Student: The target is a GFA family protein from Rhodobacterales: MDKPPLTVAYCHCEDCRRWTGAPVAAFAAFDRADVISQLPNAFSGAPGVERWTCPTCHAPLAAAFDYLPDQIYVPIGIVDQADTLLPEMHSHAGSALPWLHIDDDLPRANASARKALNTASK

The starting binder is an antibody Fv: VH: QVQLVQSGPEVKKPGASVKVSCKASGYTSSSYRISWVRQAPGQGLEWLGWIKLNFGVTNYAQKFQGRVTMTTDTSTSTASMELRSLRSDDTAVYYCARLVYILIITPSTYFEIWFDPWGQGTLVTVSS VL: DIQMTQSPVSLSASVGDRVTITCRASQSISKFLNWYQQKPGRAPKLLIYYASNLQTGGPSRFSGRGSETEFSLTISSLQPEDFATYYCQQYRRLPLTFGQGTKLEIK

Co-folded model of the target and the binder:
């Protein structure tokens, strides 16, 4: 069975901007088996999406998608070792804010927000 | 129990290349990172880099950038490390090790990283 | 790169002694530090992770402490099987780096 790889990606989609409050988000995908967490109760803003926020500081903690049940997605900005989580691609690049310029040679994809982090071949 | 079995010892001349292989057994997943760490005789440990088994994404320590290539063959669960332009100070035991990588989300978000298990080591001797 | 400096380079001690080995980081690494034990002719083995957590199945006489730049490994009552070389290893930043090692010899 092909599993999506652990991937670090920028996500330019509007849903990610709204949830994080940043002009672009970046997420790391982890296998759930490699995650140890005492997450609060999830909330669902859309069918097939679970999200967790910190009950104390309200920061985004994690998201999960029903079409990728073995993975959990974490905003890299809350990770203490964030500088070791190098982005590998831009997802939803067509939705990027027109004034946002990130100078790199990473692949750009127009995949949907819900598929952004599982697009390994772009 | 997961095991990493490495290829046998190598003797090389300066300027040559060496390729060391590392076969994983007892795994059902190919999502792990394999790291390479070396130990010169009587010396400490030095990390060379890692490779993700499932797509071959690599991260090399800057010291070895340009001289090292790491590859995978997912059909045989084998990782390989090639070190080029060998010098006498490249003489060392070369270990492969699974990089355990575990995310902790609460009360703060960080990940744990350690090497477990290790292969048995491969002695590479570079001499004229 | 983050440089890890261990002290002492070697030491000798008797069975039953309390032994402390130190490790200093060139910059803050929070608690992102592991300790490994390596016996002659064998690969290193994880002892302590996250500065102070004993690996499952490890002997309770081993303990770790410290944060930021100063760390130590303590063996509360030295046993004959504890002669080995001990390495600290940081995982705050890439490249992953090790201390130069501390060789513990039993008198």
């Amino acid at each position: 069975m092909d599993k999506p790889p652990l991937t670090v990606a920028y996500c330019h989609c509007e849903d990610c901007r709204r949830w994080t409050g940043a002009p672009v988000a970046a997420f790391a995908a982890f296998d759930r088996a490699d995650v140890i967490s005492q997450l609060p109760n999830a909330f669902s803003g859309a069918p097939g999406v679970e999200r967790w926020t910190c009950p104390t500081c309200h920061a985004p903690l994690a998201a999960a998608f029903d079409y990728l049940p073995d993975q959990i997605y974490v905003p890299i900005g809350i990770v203490d070792q964030a500088d070791t989580l190098l982005p590998e691609m831009h997802s939803h690049a067509g939705s990027a804010l027109p004034w946002l310029h990130i100078d790199d040679d990473l692949p750009r994809a127009n995949a949907s927000a819900r598929k952004a982090l599982n697009t390994a071949s772009k | 129990q997961v095991q990493l079995v490495q290829s046998g010892p190598e003797v090389k001349k300066p300027g040559a290349s060496v390729k060391v292989s590392c076969k994983a057994s007892g795994y059902t997943s190919s999502s792990y990172r394999i790291s390479w760490v070396r130990q010169a005789p009587g010396q400490g440990l030095e990390w060379l880099g890692w490779i993700k088994l499932n797509f071959g994404v690599t991260n090399y320590a800057q010291k070895f950038q340009g001289r090292v290539t790491m590859t995978t063959d997912t059909s045989t669960s084998t990782a390989s490390m090639e070190l080029r332009s060998l010098r006498s100070d490249d003489t060392a035991v070369y270990y492969c090790a699974r990089l355990v990588y575990i995310l902790i989300i609460t009360p703060s978000t960080y990940f744990e990283i350690w090497f477990d298990p290790w292969g048995q080591g491969t002695l590479v001797t570079v001499s004229s | 790169d983050i440089q890890m400096t261990q002290s002492p380079v070697s030491l000798s001690a008797s069975v039953g002694d309390r032994v402390t080995i130190t490790c200093r980081a060139s910059q803050s690494i929070s608690k992102f530090l592991n300790w490994y034990q390596q016996k002659p002719g064998r690969a290193p083995k994880l002892l302590i992770y996250y500065a102070s957590n004993l690996q499952t199945g490890g002997p309770s006489r081993f303990s770790g402490r410290g944060s930021e730049t100063e760390f130590s490994l303590t063996i509360s009552s030295l046993q004959p099987e504890d002669f080995a070389t001990y390495y600290c290893q940081q995982y705050r930043r890439l490249p992953l780096t090790f201390g130069q090692g501390t060789k513990l010899e039993i008198k």

How does it sit?

Tutor: None of these binders has been made or assayed; structures and outcomes alike are computed. Numbering is sequential along each chain, and residues without VH or VL are the target's. The long CDR-H3 pairs backbones with Asp34, Ile36 and Asp80 and covers hydrophobic residues including Phe30, Val35 and Val79. CDR-H2 reaches Glu88, while VL lies along Asp80 to Thr84.

Student: VH Tyr101 rests on Phe30. Say we introduce VH Tyr101→Ile. Gain, loss, or no real change in binding?

Tutor: A predicted gain, making this the current lead. Isoleucine still meets Phe30, and VH Ile102 now reaches Asp34. A smaller hydrophobe may help the loop settle.

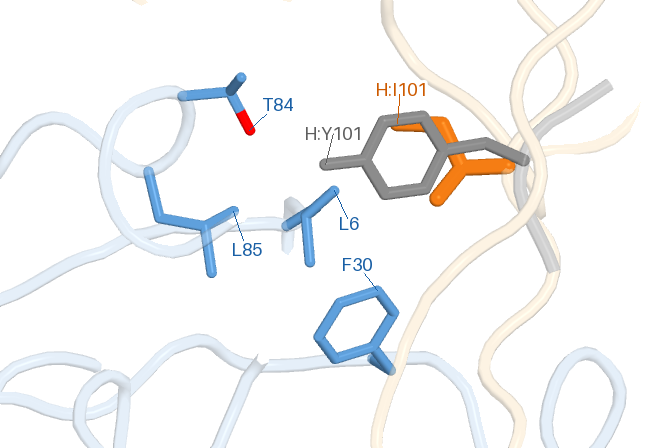
VH Tyr101→Ile near Phe30 and Leu85, with the old side chain gray, the new orange and target residues blue. These views use one predicted model apiece and draw its polar contacts as dashes; the description keeps to bonds found in a majority of the models.

Student: VH Ile102 lies against Asp34 and Ile36. Does VH Ile102→Pro make the binder less effective?

Tutor: Yes, far less in the prediction, with no reliable pose. Proline may distort the neighboring backbone pairing.

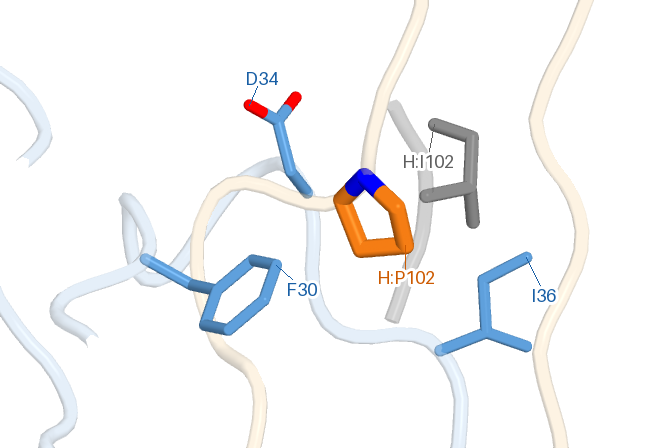
VH Ile102→Pro overlaid on the earlier pose, beside Phe30, Asp34 and Ile36.

Student: VH Lys52 bonds to Leu6's backbone and Glu88; VH Arg33 grazes both, and VH Val57 grazes Glu88. Does VH Arg33→Thr + VH Lys52→Arg + VH Val57→Thr disrupt association?

Tutor: No, predicted association is about the same, so the lead stays. VH Arg52 keeps the Glu88 salt bridge and bonds to Leu86's backbone, VH Thr57 hydrogen-bonds to Glu88, and VH Thr33 makes no lasting contact. These exchanges may balance.

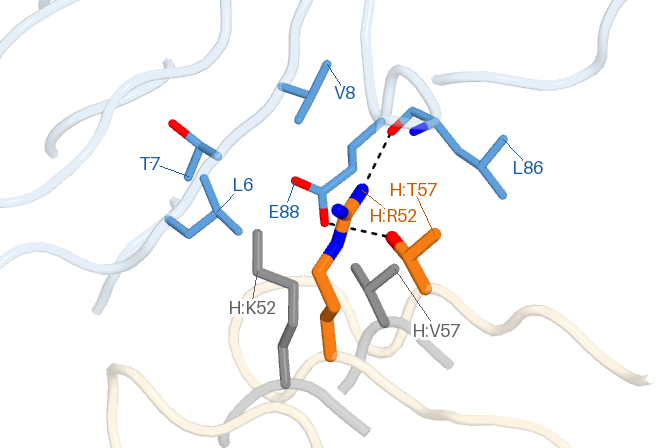
VH Lys52→Arg + VH Val57→Thr near Leu6, Leu86 and Glu88.

Student: VH Thr109 touches Ile78 and Val79 and pairs with Asp80. VH Phe111 covers Val79, Gln81 and Leu85, and VL Tyr91 brushes Gln81. How would you categorize VH Thr109→Pro + VH Phe111→Gly + VL Tyr91→Trp?

Tutor: Strongly affinity-reducing, as modelled, with no dependable placement. Proline lacks a backbone hydrogen donor and glycine removes hydrophobic bulk; either could contribute.

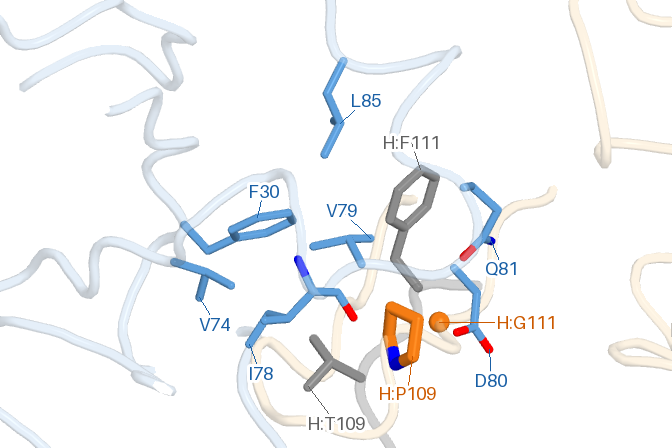
VH Thr109→Pro + VH Phe111→Gly overlaid on the earlier pose, near Val79, Asp80 and Leu85.

Student: VH Asn59 skims Leu86. Say we change it alongside two of those positions: VH Asn59→Asp + VH Thr109→Tyr + VL Tyr91→Lys. Gain, loss, or neither?

Tutor: A predicted loss. VH Tyr109 keeps the Asp80 bond and touches Leu61 and Ile78, but neither new charge finds a steady partner. VL loses contacts with Asp80 and Asp83, which may explain the decline.

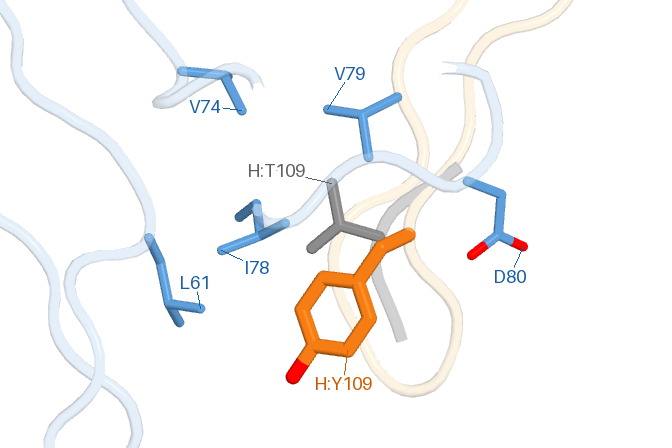
VH Thr109→Tyr near Leu61, Ile78 and Asp80.

Student: VH Leu103 touches Phe30 and Val35 and pairs with Asp34 and Ile36. VH Ile105 meets Val35, Ser37 and Leu39. Is VH Leu103→Ile + VH Ile105→Thr less effective?

Tutor: Yes, weaker binding is expected. VH Ile103 still packs but loses both backbone bonds, and VH Thr105 keeps only Leu39. The lost pairing probably matters.

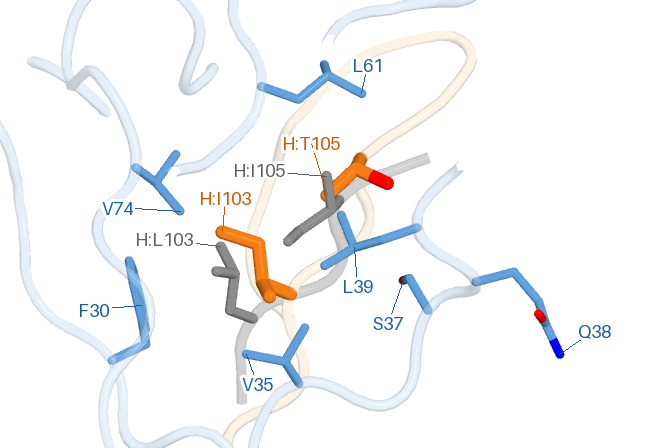
VH Leu103→Ile + VH Ile105→Thr near Phe30, Val35 and Leu39.

Student: VH Ser29, in CDR-H1, hardly reaches Asp31. Does VH Ser29→Tyr disrupt association?

Tutor: No, computed association is essentially unaffected, and the lead stays. Tyrosine reaches Met1 and Lys3, at a terminus perhaps too mobile to help.

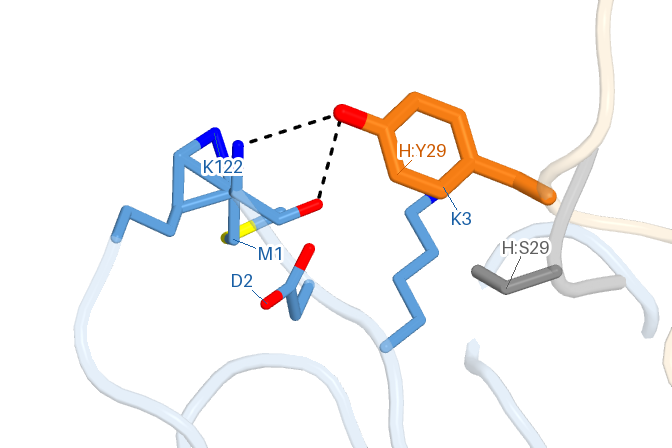
VH Ser29→Tyr near Met1 and Lys3.

Student: Back to the residues pairing with Asp34, Ile36 and Asp80: how would you categorize VH Leu103→Val + VH Thr109→Phe?

Tutor: Sharply affinity-reducing in the prediction, leaving no trustworthy pose. Branching near one backbone pairing and bulk beside the other might disturb both.

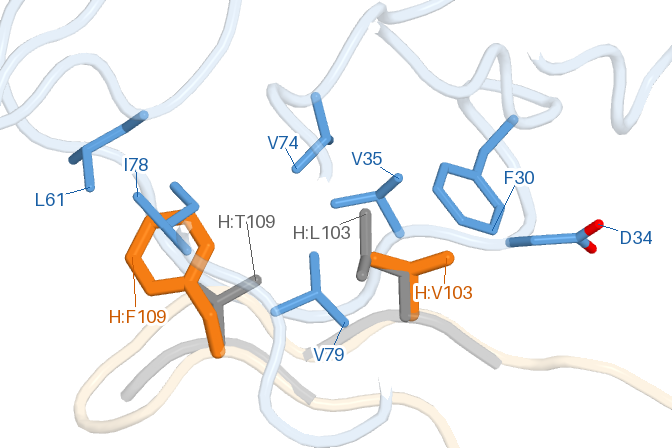
VH Leu103→Val + VH Thr109→Phe near Phe30, Val35 and Ile78.

Student: VH Ile104 touches Ile36, while VL Arg92 bonds to Asp80's backbone and salt-bridges Asp83. Say we introduce VH Ile104→Leu + VL Arg92→Ala. Gain, loss, or neither?

Tutor: A large predicted loss, with the pose uncertain. Alanine cannot replace arginine's bonds to that acidic patch, though the leucine may also fit poorly.

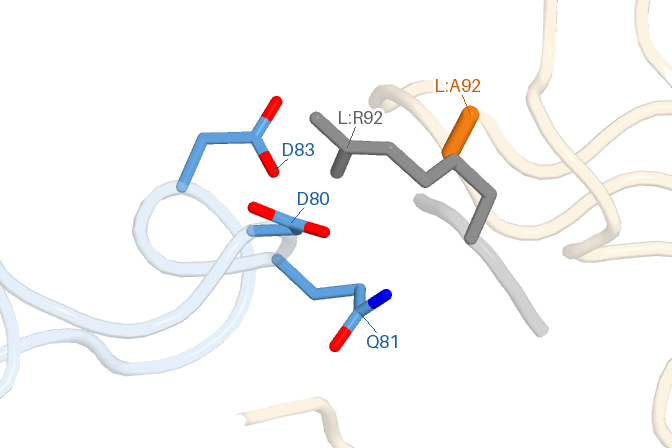
VL Arg92→Ala near Asp80, Gln81 and Asp83.

Student: VH Tyr32 has no consistent target contact. Does VH Tyr32→Asp make the binder less effective?

Tutor: No, it is predicted to be about equally effective, and the lead stays. Aspartate also finds no partner, which probably explains it.

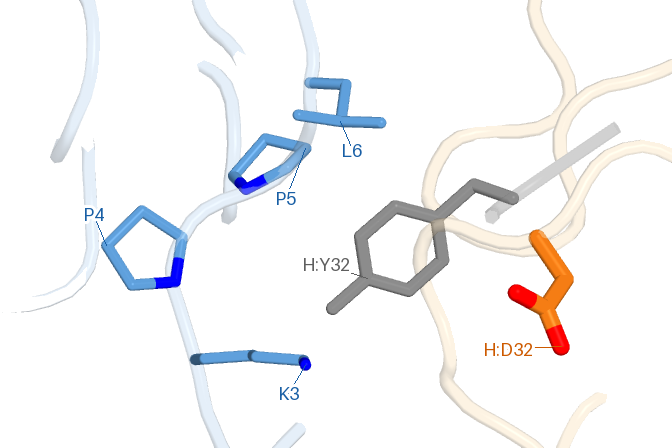
VH Tyr32→Asp near Lys3, Pro5 and Leu6.

Student: VH Ile102 lies on Asp34 and Ile36, and VH Leu103 on Phe30 and Val35. Does VH Ile102→Arg + VH Leu103→Ala disrupt association?

Tutor: No, predicted association is greatly promoted, and this becomes the current lead. Arginine keeps isoleucine's contacts, while alanine retains Phe30 and both backbone bonds. VH Ile101 gains Leu85, although VL Arg92 and VL Arg93 lose contacts with Asp83. Alanine may ease the pairing and arginine may suit acidic Asp34, but neither mutation is isolated.

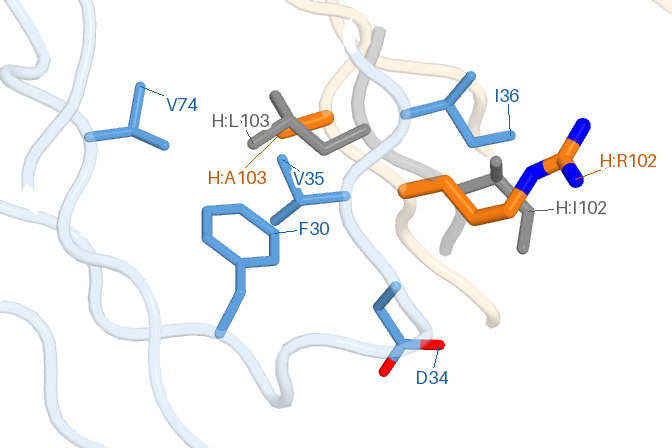
VH Ile102→Arg + VH Leu103→Ala near Phe30, Asp34 and Ile36.

Student: VL Tyr91 only brushes Gln81. How would you categorize VL Tyr91→Asp?

Tutor: Affinity-neutral, as computed, so it is not kept. A backbone hydrogen bond to Gln81 appears but apparently adds little.

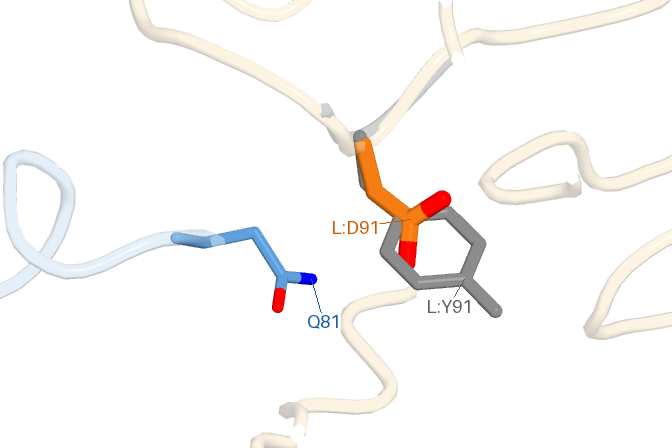
VL Tyr91→Asp beside Gln81.

Student: VH Pro107 grazes Cys54, VH Phe111 covers Phe30, Val79, Gln81 and Leu85, and VL Leu96 has no steady partner. Say we introduce VH Pro107→Glu + VH Phe111→Leu + VL Leu96→Trp. Gain, loss, or neither?

Tutor: A predicted gain, and this variant becomes the current lead. VH Glu107 meets Pro55, VH Leu111 trades Phe30 for Thr84, and VL Trp96 also reaches Thr84. Hydrogen bonds to Leu6 and Asp83 appear, though some packing elsewhere goes. Leucine and tryptophan may fit together around Thr84, but the three contributions cannot be separated.

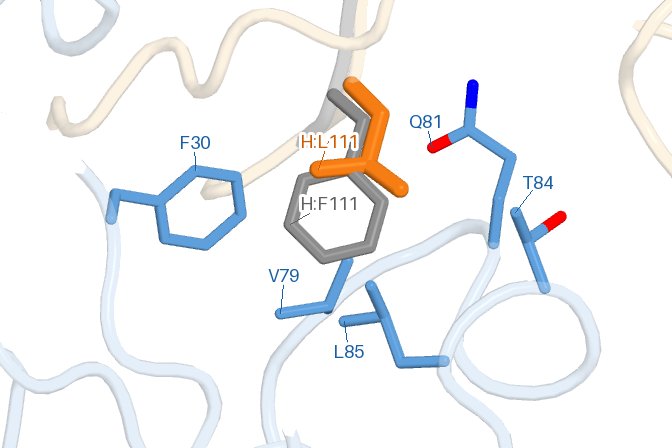
VH Phe111→Leu near Val79, Thr84 and Leu85.

Student: VH Leu111 sits among Val79, Gln81, Thr84 and Leu85. Is VH Leu111→Glu less effective?

Tutor: Yes, modelled binding weakens. Glutamate keeps those neighbors and hydrogen-bonds to Thr84, but VH Arg33 loses Leu6. Placing a charge between hydrophobic residues probably costs more than the bond returns.

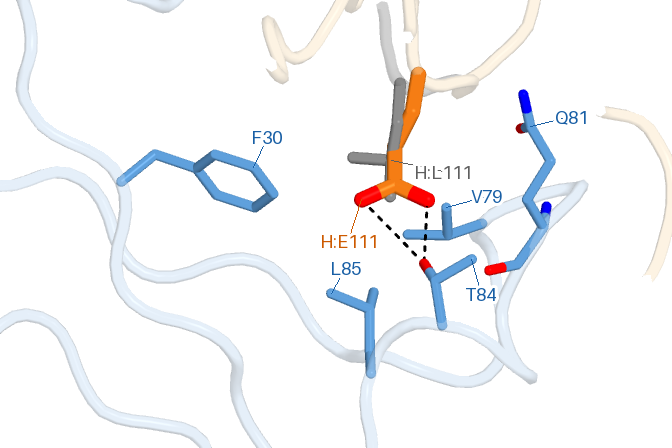
VH Leu111→Glu near Val79, Thr84 and Leu85.

Student: VH Phe55 skims Glu88, VH Val57 rests on it, and VH Tyr110 touches Asp80. Does VH Phe55→Arg + VH Val57→Leu + VH Tyr110→His disrupt association?

Tutor: No, predicted association hardly changes, so the lead stays. VH Arg55 salt-bridges Glu88, VH Leu57 adds Leu86, and VH His110 keeps Asp80. VH Arg102 gains a salt bridge to Asp2, but VH Arg33 loses Leu6, possibly offsetting the additions.

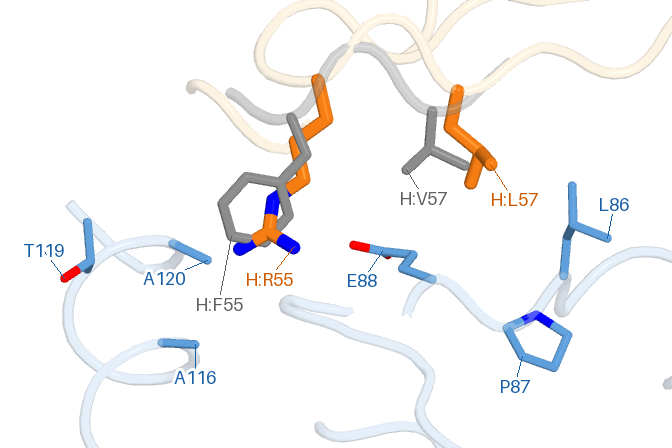
VH Phe55→Arg + VH Val57→Leu near Leu86 and Glu88.

Student: Which design is best overall?

Tutor: The one carrying VH Tyr101→Ile + VH Ile102→Arg + VH Leu103→Ala + VH Pro107→Glu + VH Phe111→Leu + VL Leu96→Trp. Its interface is confidently modelled, and it is predicted to bind far better than the start: VH: QVQLVQSGPEVKKPGASVKVSCKASGYTSSSYRISWVRQAPGQGLEWLGWIKLNFGVTNYAQKFQGRVTMTTDTSTSTASMELRSLRSDDTAVYYCARLVIRAIITESTYLEIWFDPWGQGTLVTVSS VL: DIQMTQSPVSLSASVGDRVTITCRASQSISKFLNWYQQKPGRAPKLLIYYASNLQTGGPSRFSGRGSETEFSLTISSLQPEDFATYYCQQYRRLPWTFGQGTKLEIK

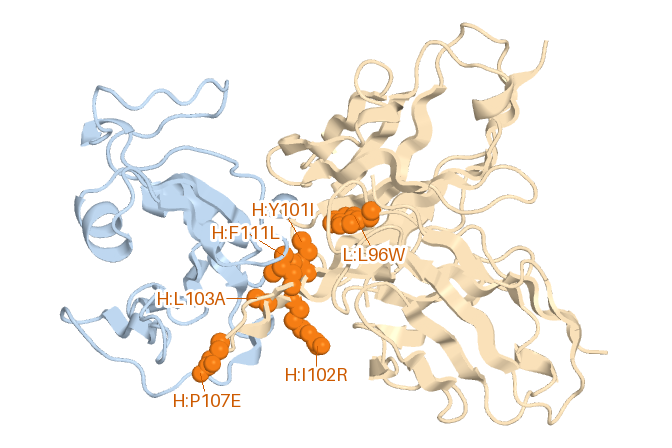
The final complex, target pale blue and binder pale orange, with changed side chains as orange spheres.

Student: What does this target want from a binder?

Tutor: The predictions favor a CDR-H3 that pairs backbones with Asp34, Ile36 and Gln38 through small VH Ala103 and hydrophobic VH Ile105, and with Asp80 through compact VH Thr109. Around these, they favor aliphatic side chains at VH 101, 104 and 111, arginine at VH 102 and VL 92, and tryptophan at VL 96, though most of that evidence comes from combined mutations.

They disfavor proline at VH 102 and negative charge at VH 111. Combinations with valine or isoleucine at VH 103, or proline or aromatics at VH 109, also fare poorly. Extra contacts near the target's N-terminus or Glu88 bring little predicted benefit by themselves.